Researcher: The target is a DUF5615 domain-containing protein from Methanobrevibacter, possibly just one domain of it: MVVFNMEFICPVLGEGDERDFIAIGHAENFKIAVFTDLDMYHEGCKYLGVSGYEPIKVSDKLFKDLAKKDDEFTGIIVNIHNEKKIINKEELERL

The starting binder is an antibody Fv: VH: EVQLLESGGGVVQPGGSLRLSCAASGFTLSDASMNWVRQAPGRGLEWVSAISRKRGKIYYADSVKGRFTISRDNSKNTLYLQMNSLRAEDTAVYYCAKEIEVDTDGDDIAAILYWGQGTLVTVSS VL: DIVMTQSPLSLPVTPGEPASISCRSSQSSQNGYYFITADWYLQKPGQSPQLLIYLISNRFSGVPDRFSGSGSGTDFTLKISRVEAEDVGVYYCMQDTRYPFTFGQGTRLEIK

Modelled complex:
Amino acid sequence: MVVFNMEFICPVLGEGDERDFIAIGHAENFKIAVFTDLDMYHEGCKYLGVSGYEPIKVSDKLFKDLAKKDDEFTGIIVNIHNEKKIINKEELERL
Amino acid sequence: EVQLLESGGGVVQPGGSLRLSCAASGFTLSDASMNWVRQAPGRGLEWVSAISRKRGKIYYADSVKGRFTISRDNSKNTLYLQMNSLRAEDTAVYYCAKEIEVDTDGDDIAAILYWGQGTLVTVSS
Amino acid sequence: DIVMTQSPLSLPVTPGEPASISCRSSQSSQNGYYFITADWYLQKPGQSPQLLIYLISNRFSGVPDRFSGSGSGTDFTLKISRVEAEDVGVYYCMQDTRYPFTFGQGTRLEIK
């Protein structure tokens, strides 16, 4: 069975292994901000007021792995500037 | 509806002790992250202590660490703050506050939403 | 500890005029994450604090749309498009990303 990965555009700051994602919420209960395409990314970063970030395409596999390993990570927020769709930890694990 | 009612404030001498209570209704206390926040007269807000929903971890501001103890009694749905070795700078209105609790729907937002009306603690000689 | 620095600390405003309050966070990235969370509270005279804005720009239910929040990196702004008499009080920004939670010093909004 071929598994099709869902892909997101994520704002990241830094280089290589020291890249930082934008986290929303509490250090013990947070979500990562992601976007469905570059237009949403640019609008979202303008909304969040962030600059100097780089749009990086990532697959949902990264977030599935985080959901299994990190109790403090509770999901992702897709397009926080408009629809604000939340994909929680349990939903990520089922993809 | 969520309600928080603080009690137990009063006047106490330096070095004394006092226990504050916060009676909660409209939710199960053990399912929520709870905070104590204080405000000295004419001053700003200062976070004091929390007991987090996740794993029940307990946190204190450095200014109170070792002197104050946060706890809860789930059978009474009540949050406590035991204050020992009280100092003049502990004089404040103490608020009990509940964070937003969303365990299952992904709206897990760390914001203090519900505040009690506060109880005044005065430490004076 | 993360320091939240507000400006101005005193804000006299003529009714109907706009107002703007700034808040800067001293936060740094942690474990591969850069937390950008600022909440805004209003404490009206003689009352407990009440939530206005969470997650930078989200108005809490029942908050008038003349209130808006925005952020740029670690700099956050609360704007009131047209100040009304009921808006008098002390405005606080807060970070709740790491313990200890920390508040700005407060901005006292007063009617001229």

Where does it sit?

Modeller: Against a stretch of target strand and the loop that follows it. Structures and outcomes here are all computed, not measured, so every verdict on binding is a prediction. Numbering is sequential along each chain. HC and LC mark the antibody's heavy and light chains, and unmarked residues are the target's.

Researcher: What does LC Gly32His+Tyr99Leu+Phe101Gly do?

Modeller: It gives a predicted loss. In CDR-L3, LC Tyr99 and LC Phe101 both lie against His26; the leucine moves to Ala27 and the glycine loses steady contact. LC His32 only grazes Asp20, and the pose shifts. Stripping the rings from His26 may be the cost, though the changes aren't separated.

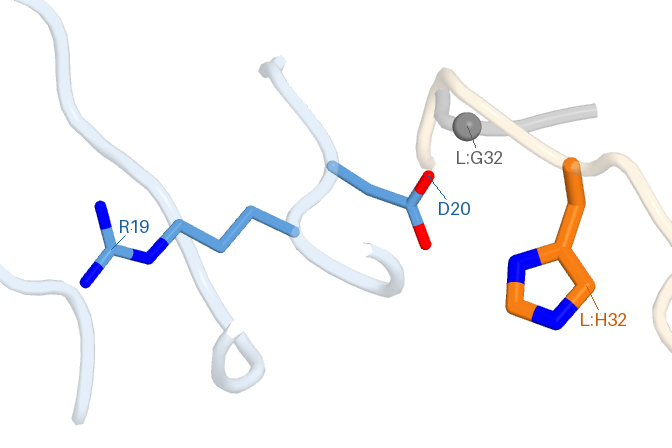
LC Gly32His near Arg19 and Asp20, with the old side chain gray, the new one orange and target residues blue. Dashes in these pictures mark polar contacts in a single prediction; the text counts only contacts that most of the models share.

Researcher: And LC Ser57Pro?

Modeller: Predicted binding is essentially unchanged. This CDR-L2 serine only brushes Tyr47, and proline rests against it to no clear benefit. The starting design stays.

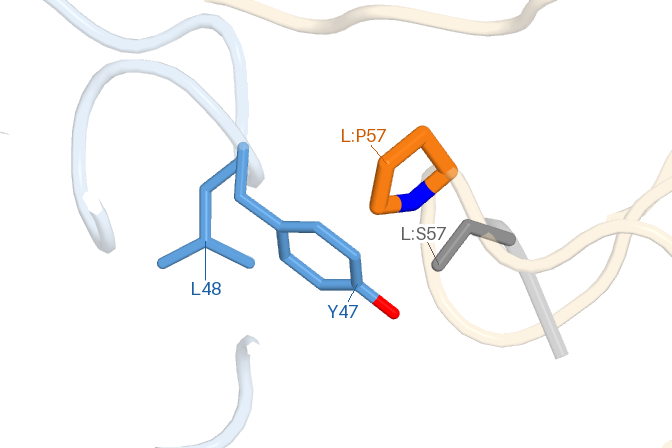
LC Ser57Pro beside Tyr47 and Leu48.

Researcher: What about LC Thr37Asp+Leu55Trp+Tyr99Phe?

Modeller: A large predicted gain, making this the best design so far. LC Leu55 reaches only Ile24, whereas tryptophan's broad ring also covers Lys31, Ile77 and Ile86, a largely hydrophobic patch. LC Asp37 hydrogen-bonds to the Gly25 backbone, where threonine merely skimmed Ala23. LC Phe99 leaves His26 for Ala27 and Glu28. The pose shifts, adding a salt bridge from HC Asp108 to Lys31. All three changes carry forward and share the credit.

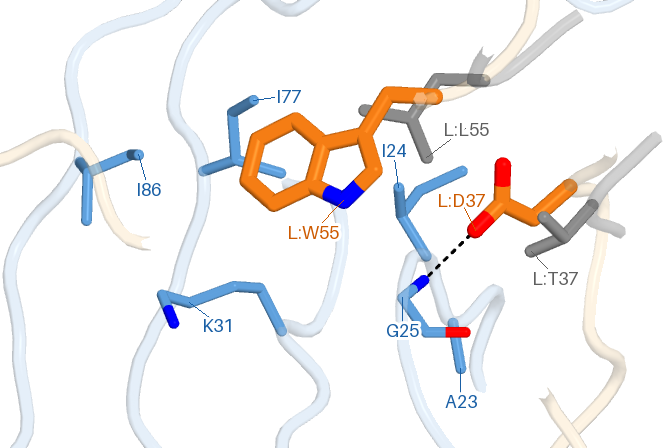
LC Leu55Trp and LC Thr37Asp among Ala23, Ile24, Gly25, Lys31, Ile77 and Ile86.

Researcher: From there, HC Lys54Arg+Gly106Phe with LC Gly32Ala?

Modeller: The predicted loss is large. HC Lys54 gives up its hydrogen bond to the Asp71 backbone, and LC Gly32 its backbone pairing with Phe21. HC Phe106 does reach Ile77, Lys84 and Ile86, but the pose moves and LC Asp37 loses Gly25. The new packing apparently cannot compensate.

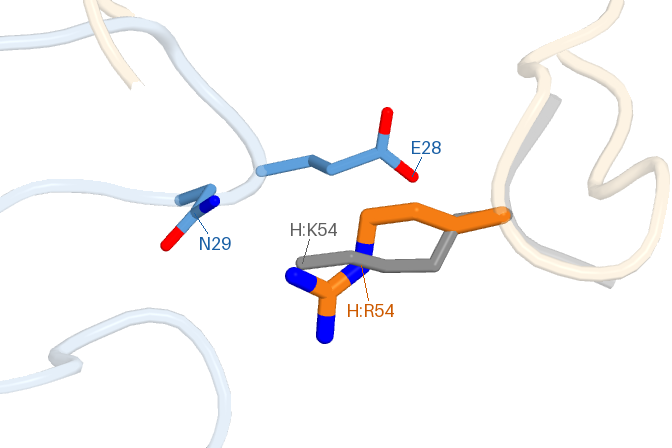
HC Lys54Arg near Glu28 and Asn29, with the old binder laid onto the new pose.

Researcher: HC Gly106Met alone?

Modeller: That brings a large predicted loss, with no reliable pose. The glycine has no steady target contact, so contacts don't explain it. CDR-H3 may need its flexibility or small size, which would fit the phenylalanine result too.

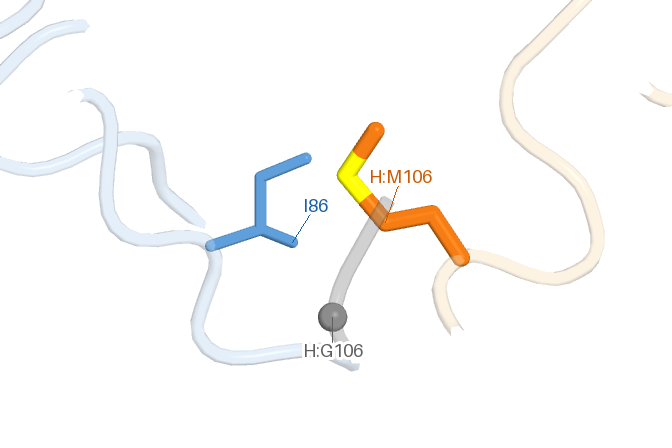
HC Gly106Met near Ile86, laid onto the earlier design's pose.

Researcher: How does LC Ser57Pro fare on the best design so far?

Modeller: Here it is a predicted loss. The serine now hydrogen-bonds to Tyr47, which proline can only lean on. LC Trp55 also leaves Ile77 and Ile86, and LC Asp37 loses its Gly25 bond. A once neutral change seems to matter now that this loop has more to lose.

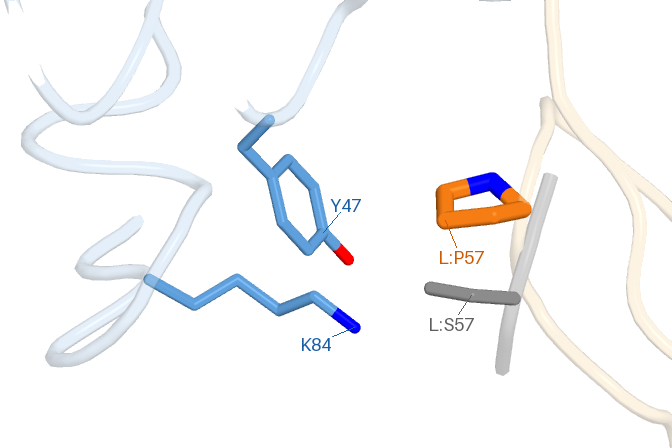
LC Ser57Pro with Tyr47 and Lys84.

Researcher: What happens with LC Ile36Phe?

Modeller: Predicted binding suffers a large loss. This CDR-L1 position keeps its backbone pairing with Ala23, but the side chain trades Ile22 for Val50. LC Trp55 loses Lys31 and Ile86, and framework LC Gly73 its backbone bond to Leu48. The ring is probably too bulky.

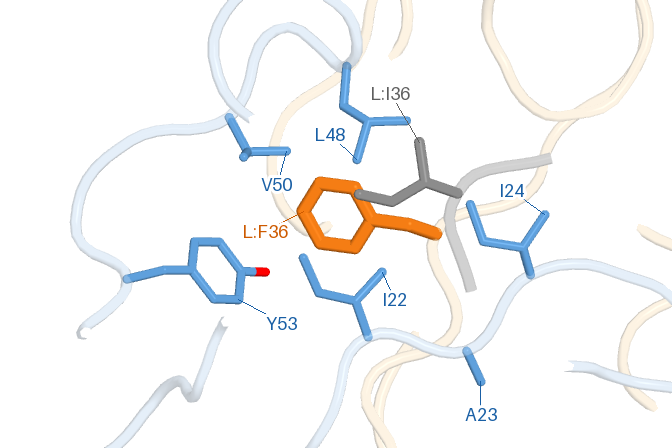
LC Ile36Phe amid Ile22, Ala23, Ile24, Leu48, Val50 and Tyr53.

Researcher: And LC Asp37Glu+Asp96Ile+Phe99Val?

Modeller: They produce a large predicted loss. The longer LC Glu37 misses the Gly25 hydrogen bond, LC Ile96 stays on His26 but drops the Ala27 backbone pairing, and LC Val99 falls away from Ala27 and Glu28. HC Ser52 loses Glu28 too. No single change can be blamed.

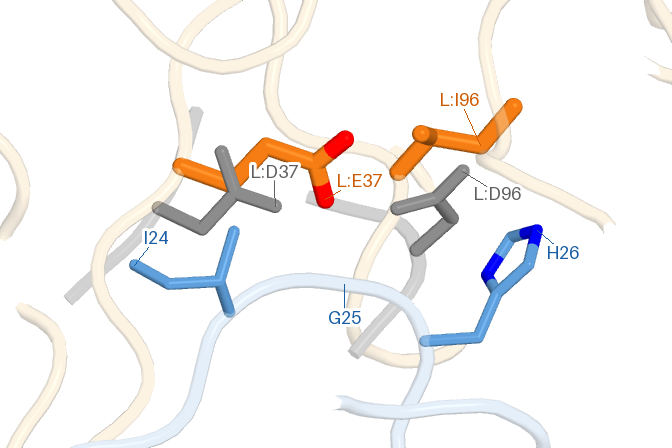
LC Asp96Ile and LC Asp37Glu near Ile24, Gly25 and His26.

Researcher: What about reverting with LC Trp55Leu?

Modeller: The result is a predicted loss. Leucine keeps only Ile24, and the bonds from HC Asp108 to Lys31, LC Asp37 to Gly25 and LC Ser57 to Tyr47 disappear. This isolates tryptophan as a contributor, probably both covering the patch and steadying its neighbours.

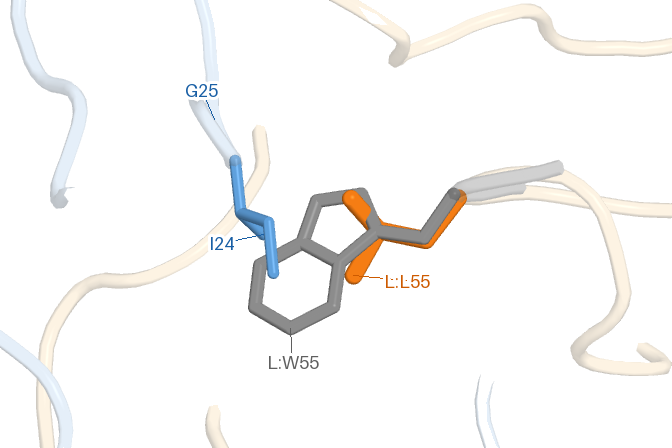
LC Trp55Leu by Ile24 and Gly25, with the old binder laid onto the new pose.

Researcher: HC Tyr59Lys with LC Phe35Tyr+Phe99Tyr?

Modeller: A large loss is predicted. Both new tyrosines keep their predecessors' partners, but HC Lys59 loses the packing and hydrogen bond that tyrosine makes with Glu28, despite its complementary charge. That is a plausible cause, though the bonds to Asp71 and Gly25 also go.

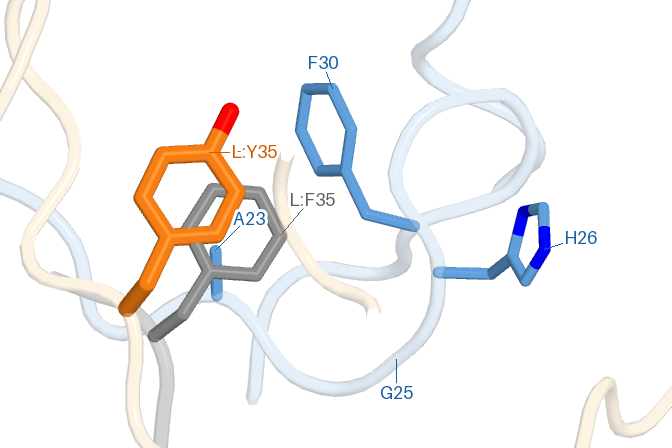
LC Phe35Tyr with Ala23, Gly25, His26 and Phe30.

Researcher: What of LC Ser29Glu+Tyr33Trp+Tyr34Asp?

Modeller: A large predicted loss, without a trustworthy pose. Beforehand, LC Ser29 hydrogen-bonds to Asp20; LC Tyr33 nestles against Phe21, Ala23, Phe30 and Ile32 and bonds to Asp70; and LC Tyr34 pairs with the strand's backbone. Added acids near Asp20 might be repelled, or tryptophan might not fit.

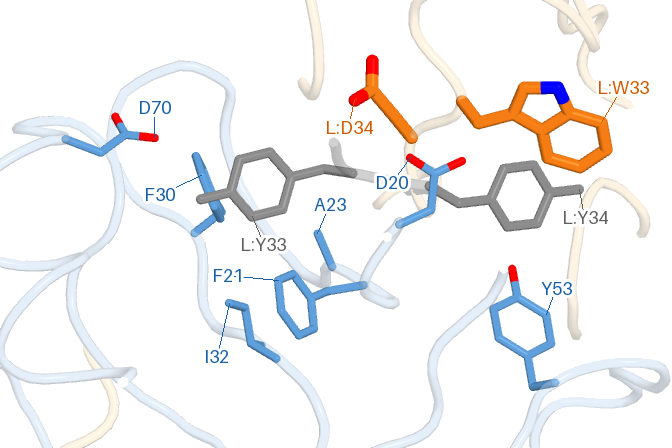
LC Tyr33Trp and LC Tyr34Asp laid onto the earlier design's pose, near Asp20, Phe21, Ala23, Phe30, Ile32, Tyr53 and Asp70.

Researcher: And LC Phe101Tyr?

Modeller: One added hydroxyl yields a large predicted loss. The ring's packing on His26 dwindles to a graze, while the hydrogen bonds from HC Glu99 to His26 and HC Ser52 to Glu28 vanish. There seems to be little room around the histidine.

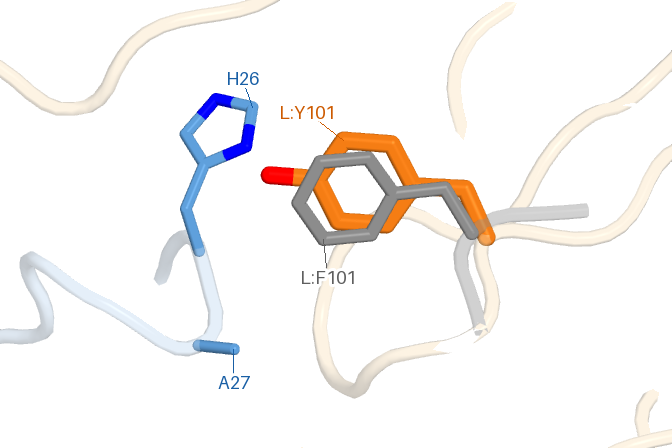
LC Phe101Tyr beside His26 and Ala27.

Researcher: HC Ser33Ile+Asp107Glu with LC Gly32Thr?

Modeller: This mutant shows a large predicted loss and no dependable pose. Neither heavy-chain position had much target contact, whereas LC Gly32 paired with the Phe21 backbone. Every mutant replacing that glycine so far fares worse, suggesting a backbone requirement, but always alongside other changes.

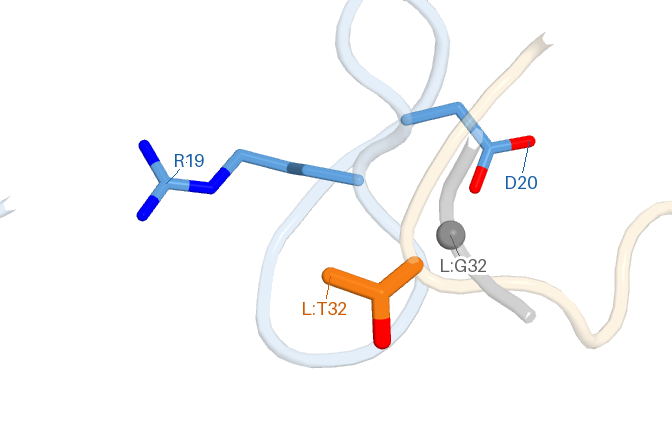
LC Gly32Thr near Arg19 and Asp20.

Researcher: How about HC Glu99Gly+Ala110Leu with LC Tyr33Thr?

Modeller: Again the predicted loss is large, and the pose uncertain. Glycine removes the side chain bonding to His26, leucine may crowd HC Ala110's place against His26 and Asn29, and threonine probably cannot fill LC Tyr33's hydrophobic niche. Any of these could be responsible.

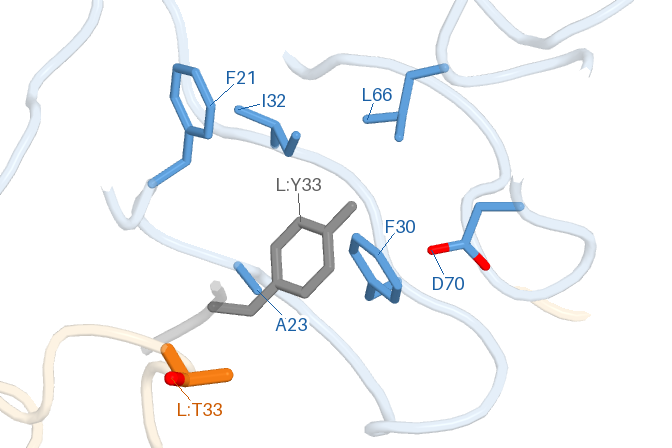
LC Tyr33Thr with Phe21, Ala23, Phe30, Ile32, Leu66 and Asp70.

Researcher: What does HC Ala111Leu do?

Modeller: It brings a predicted gain and becomes the best design so far. Neither residue steadily touches the target, so the effect looks indirect, perhaps through support of CDR-H3. LC Asp37 gains packing on Ile24 and LC Trp55 on Gly25, while HC Asp108 swaps its Lys31 salt bridge for a backbone hydrogen bond.

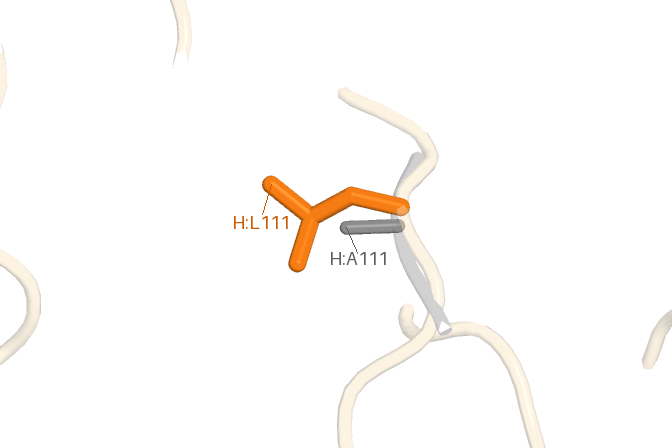
HC Ala111Leu, with no target residue close enough to draw.

Researcher: With that kept, HC Ser52Asn?

Modeller: The prediction is a large loss. Asparagine retains this CDR-H2 position's hydrogen bond to Glu28 and even adds packing, so the contacts don't account for it. The larger amide may be strained here.

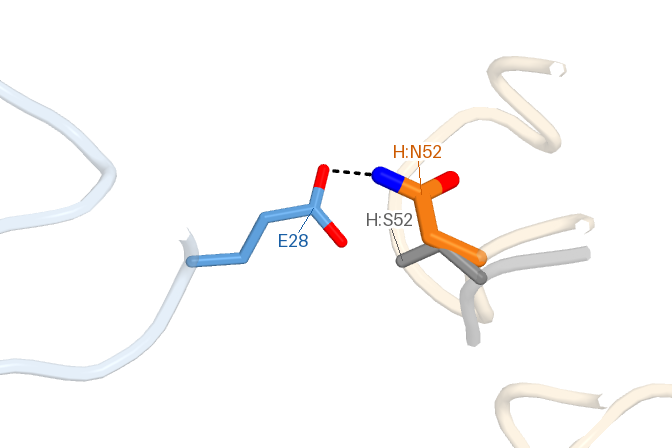
HC Ser52Asn beside Glu28.

Researcher: HC Asp105Glu+Asp107Glu with LC Thr97Val?

Modeller: These amount to a large predicted loss, which the contacts leave unexplained. HC Glu105 stays clear of the target, HC Glu107 still lies on Ile86, and LC Val97 skims Gly25 to Ala27 just as threonine does.

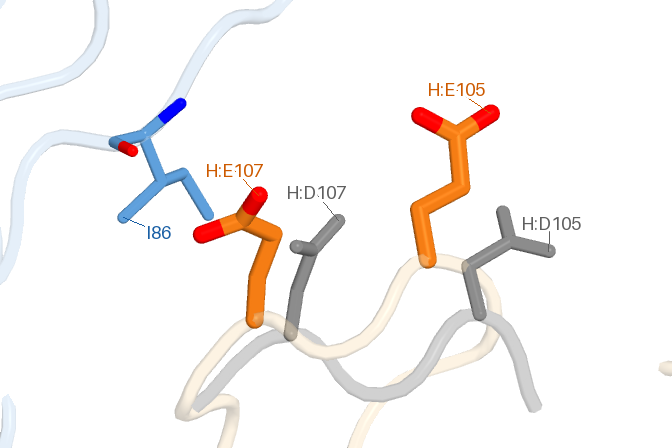
HC Asp107Glu and HC Asp105Glu, shown with Ile86.

Researcher: And HC Ser52Ala+Ala110Tyr with LC Phe101Asn?

Modeller: A large predicted loss follows. HC Ala52 cannot hydrogen-bond to Glu28, HC Tyr110 keeps Asn29 but leaves His26, and LC Asn101 hardly reaches that histidine. HC Glu99 loses its His26 bond too. A new salt bridge from HC Lys57 to Glu28 apparently cannot offset this looser hold on the loop.

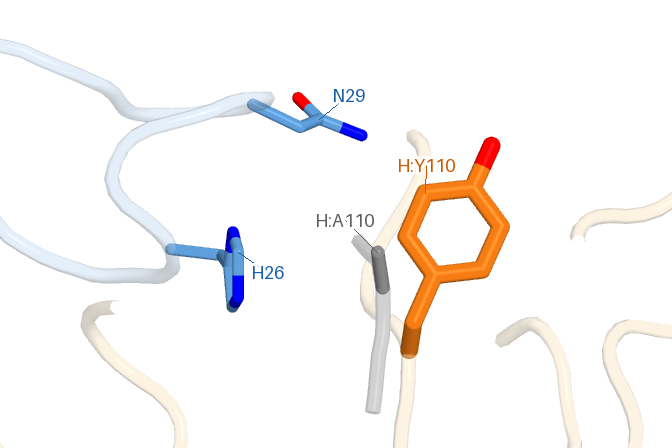
HC Ala110Tyr near His26 and Asn29.

Researcher: Which design comes out best overall?

Modeller: The one carrying LC Thr37Asp+Leu55Trp+Tyr99Phe and HC Ala111Leu, a large predicted gain over the start, with a confidently modelled interface: VH: EVQLLESGGGVVQPGGSLRLSCAASGFTLSDASMNWVRQAPGRGLEWVSAISRKRGKIYYADSVKGRFTISRDNSKNTLYLQMNSLRAEDTAVYYCAKEIEVDTDGDDIALILYWGQGTLVTVSS VL: DIVMTQSPLSLPVTPGEPASISCRSSQSSQNGYYFIDADWYLQKPGQSPQLLIYWISNRFSGVPDRFSGSGSGTDFTLKISRVEAEDVGVYYCMQDTRFPFTFGQGTRLEIK

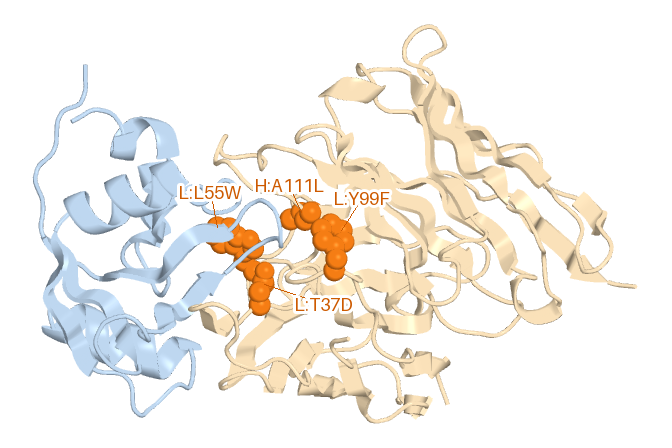
The final complex, with the target pale blue, the binder pale orange and side chains differing from the start as orange spheres.

Researcher: So what does this target want from a binder?

Modeller: The predictions favor CDR-L1 pairing backbone to backbone with Phe21 and Ala23, a broad aromatic at LC Trp55 over Ile24, Ile77 and Ile86, and a close fit around His26 and Glu28. Single changes support LC Trp55, the compact hydrophobic LC Ile36, the nonpolar ring of LC Phe101, and the small hydroxyls of LC Ser57 at Tyr47 and HC Ser52 at Glu28. Away from direct contact, they favor HC Gly106 and HC Leu111.

Combined changes suggest, less firmly, keeping LC Gly32, the rings of LC Tyr33 and HC Tyr59, the acids LC Asp37 and HC Glu99, and the small HC Ala110. The predictions argue against extra bulk at these snug positions, and against trading established hydrogen bonds for new packing. Even conservative swaps can be costly here.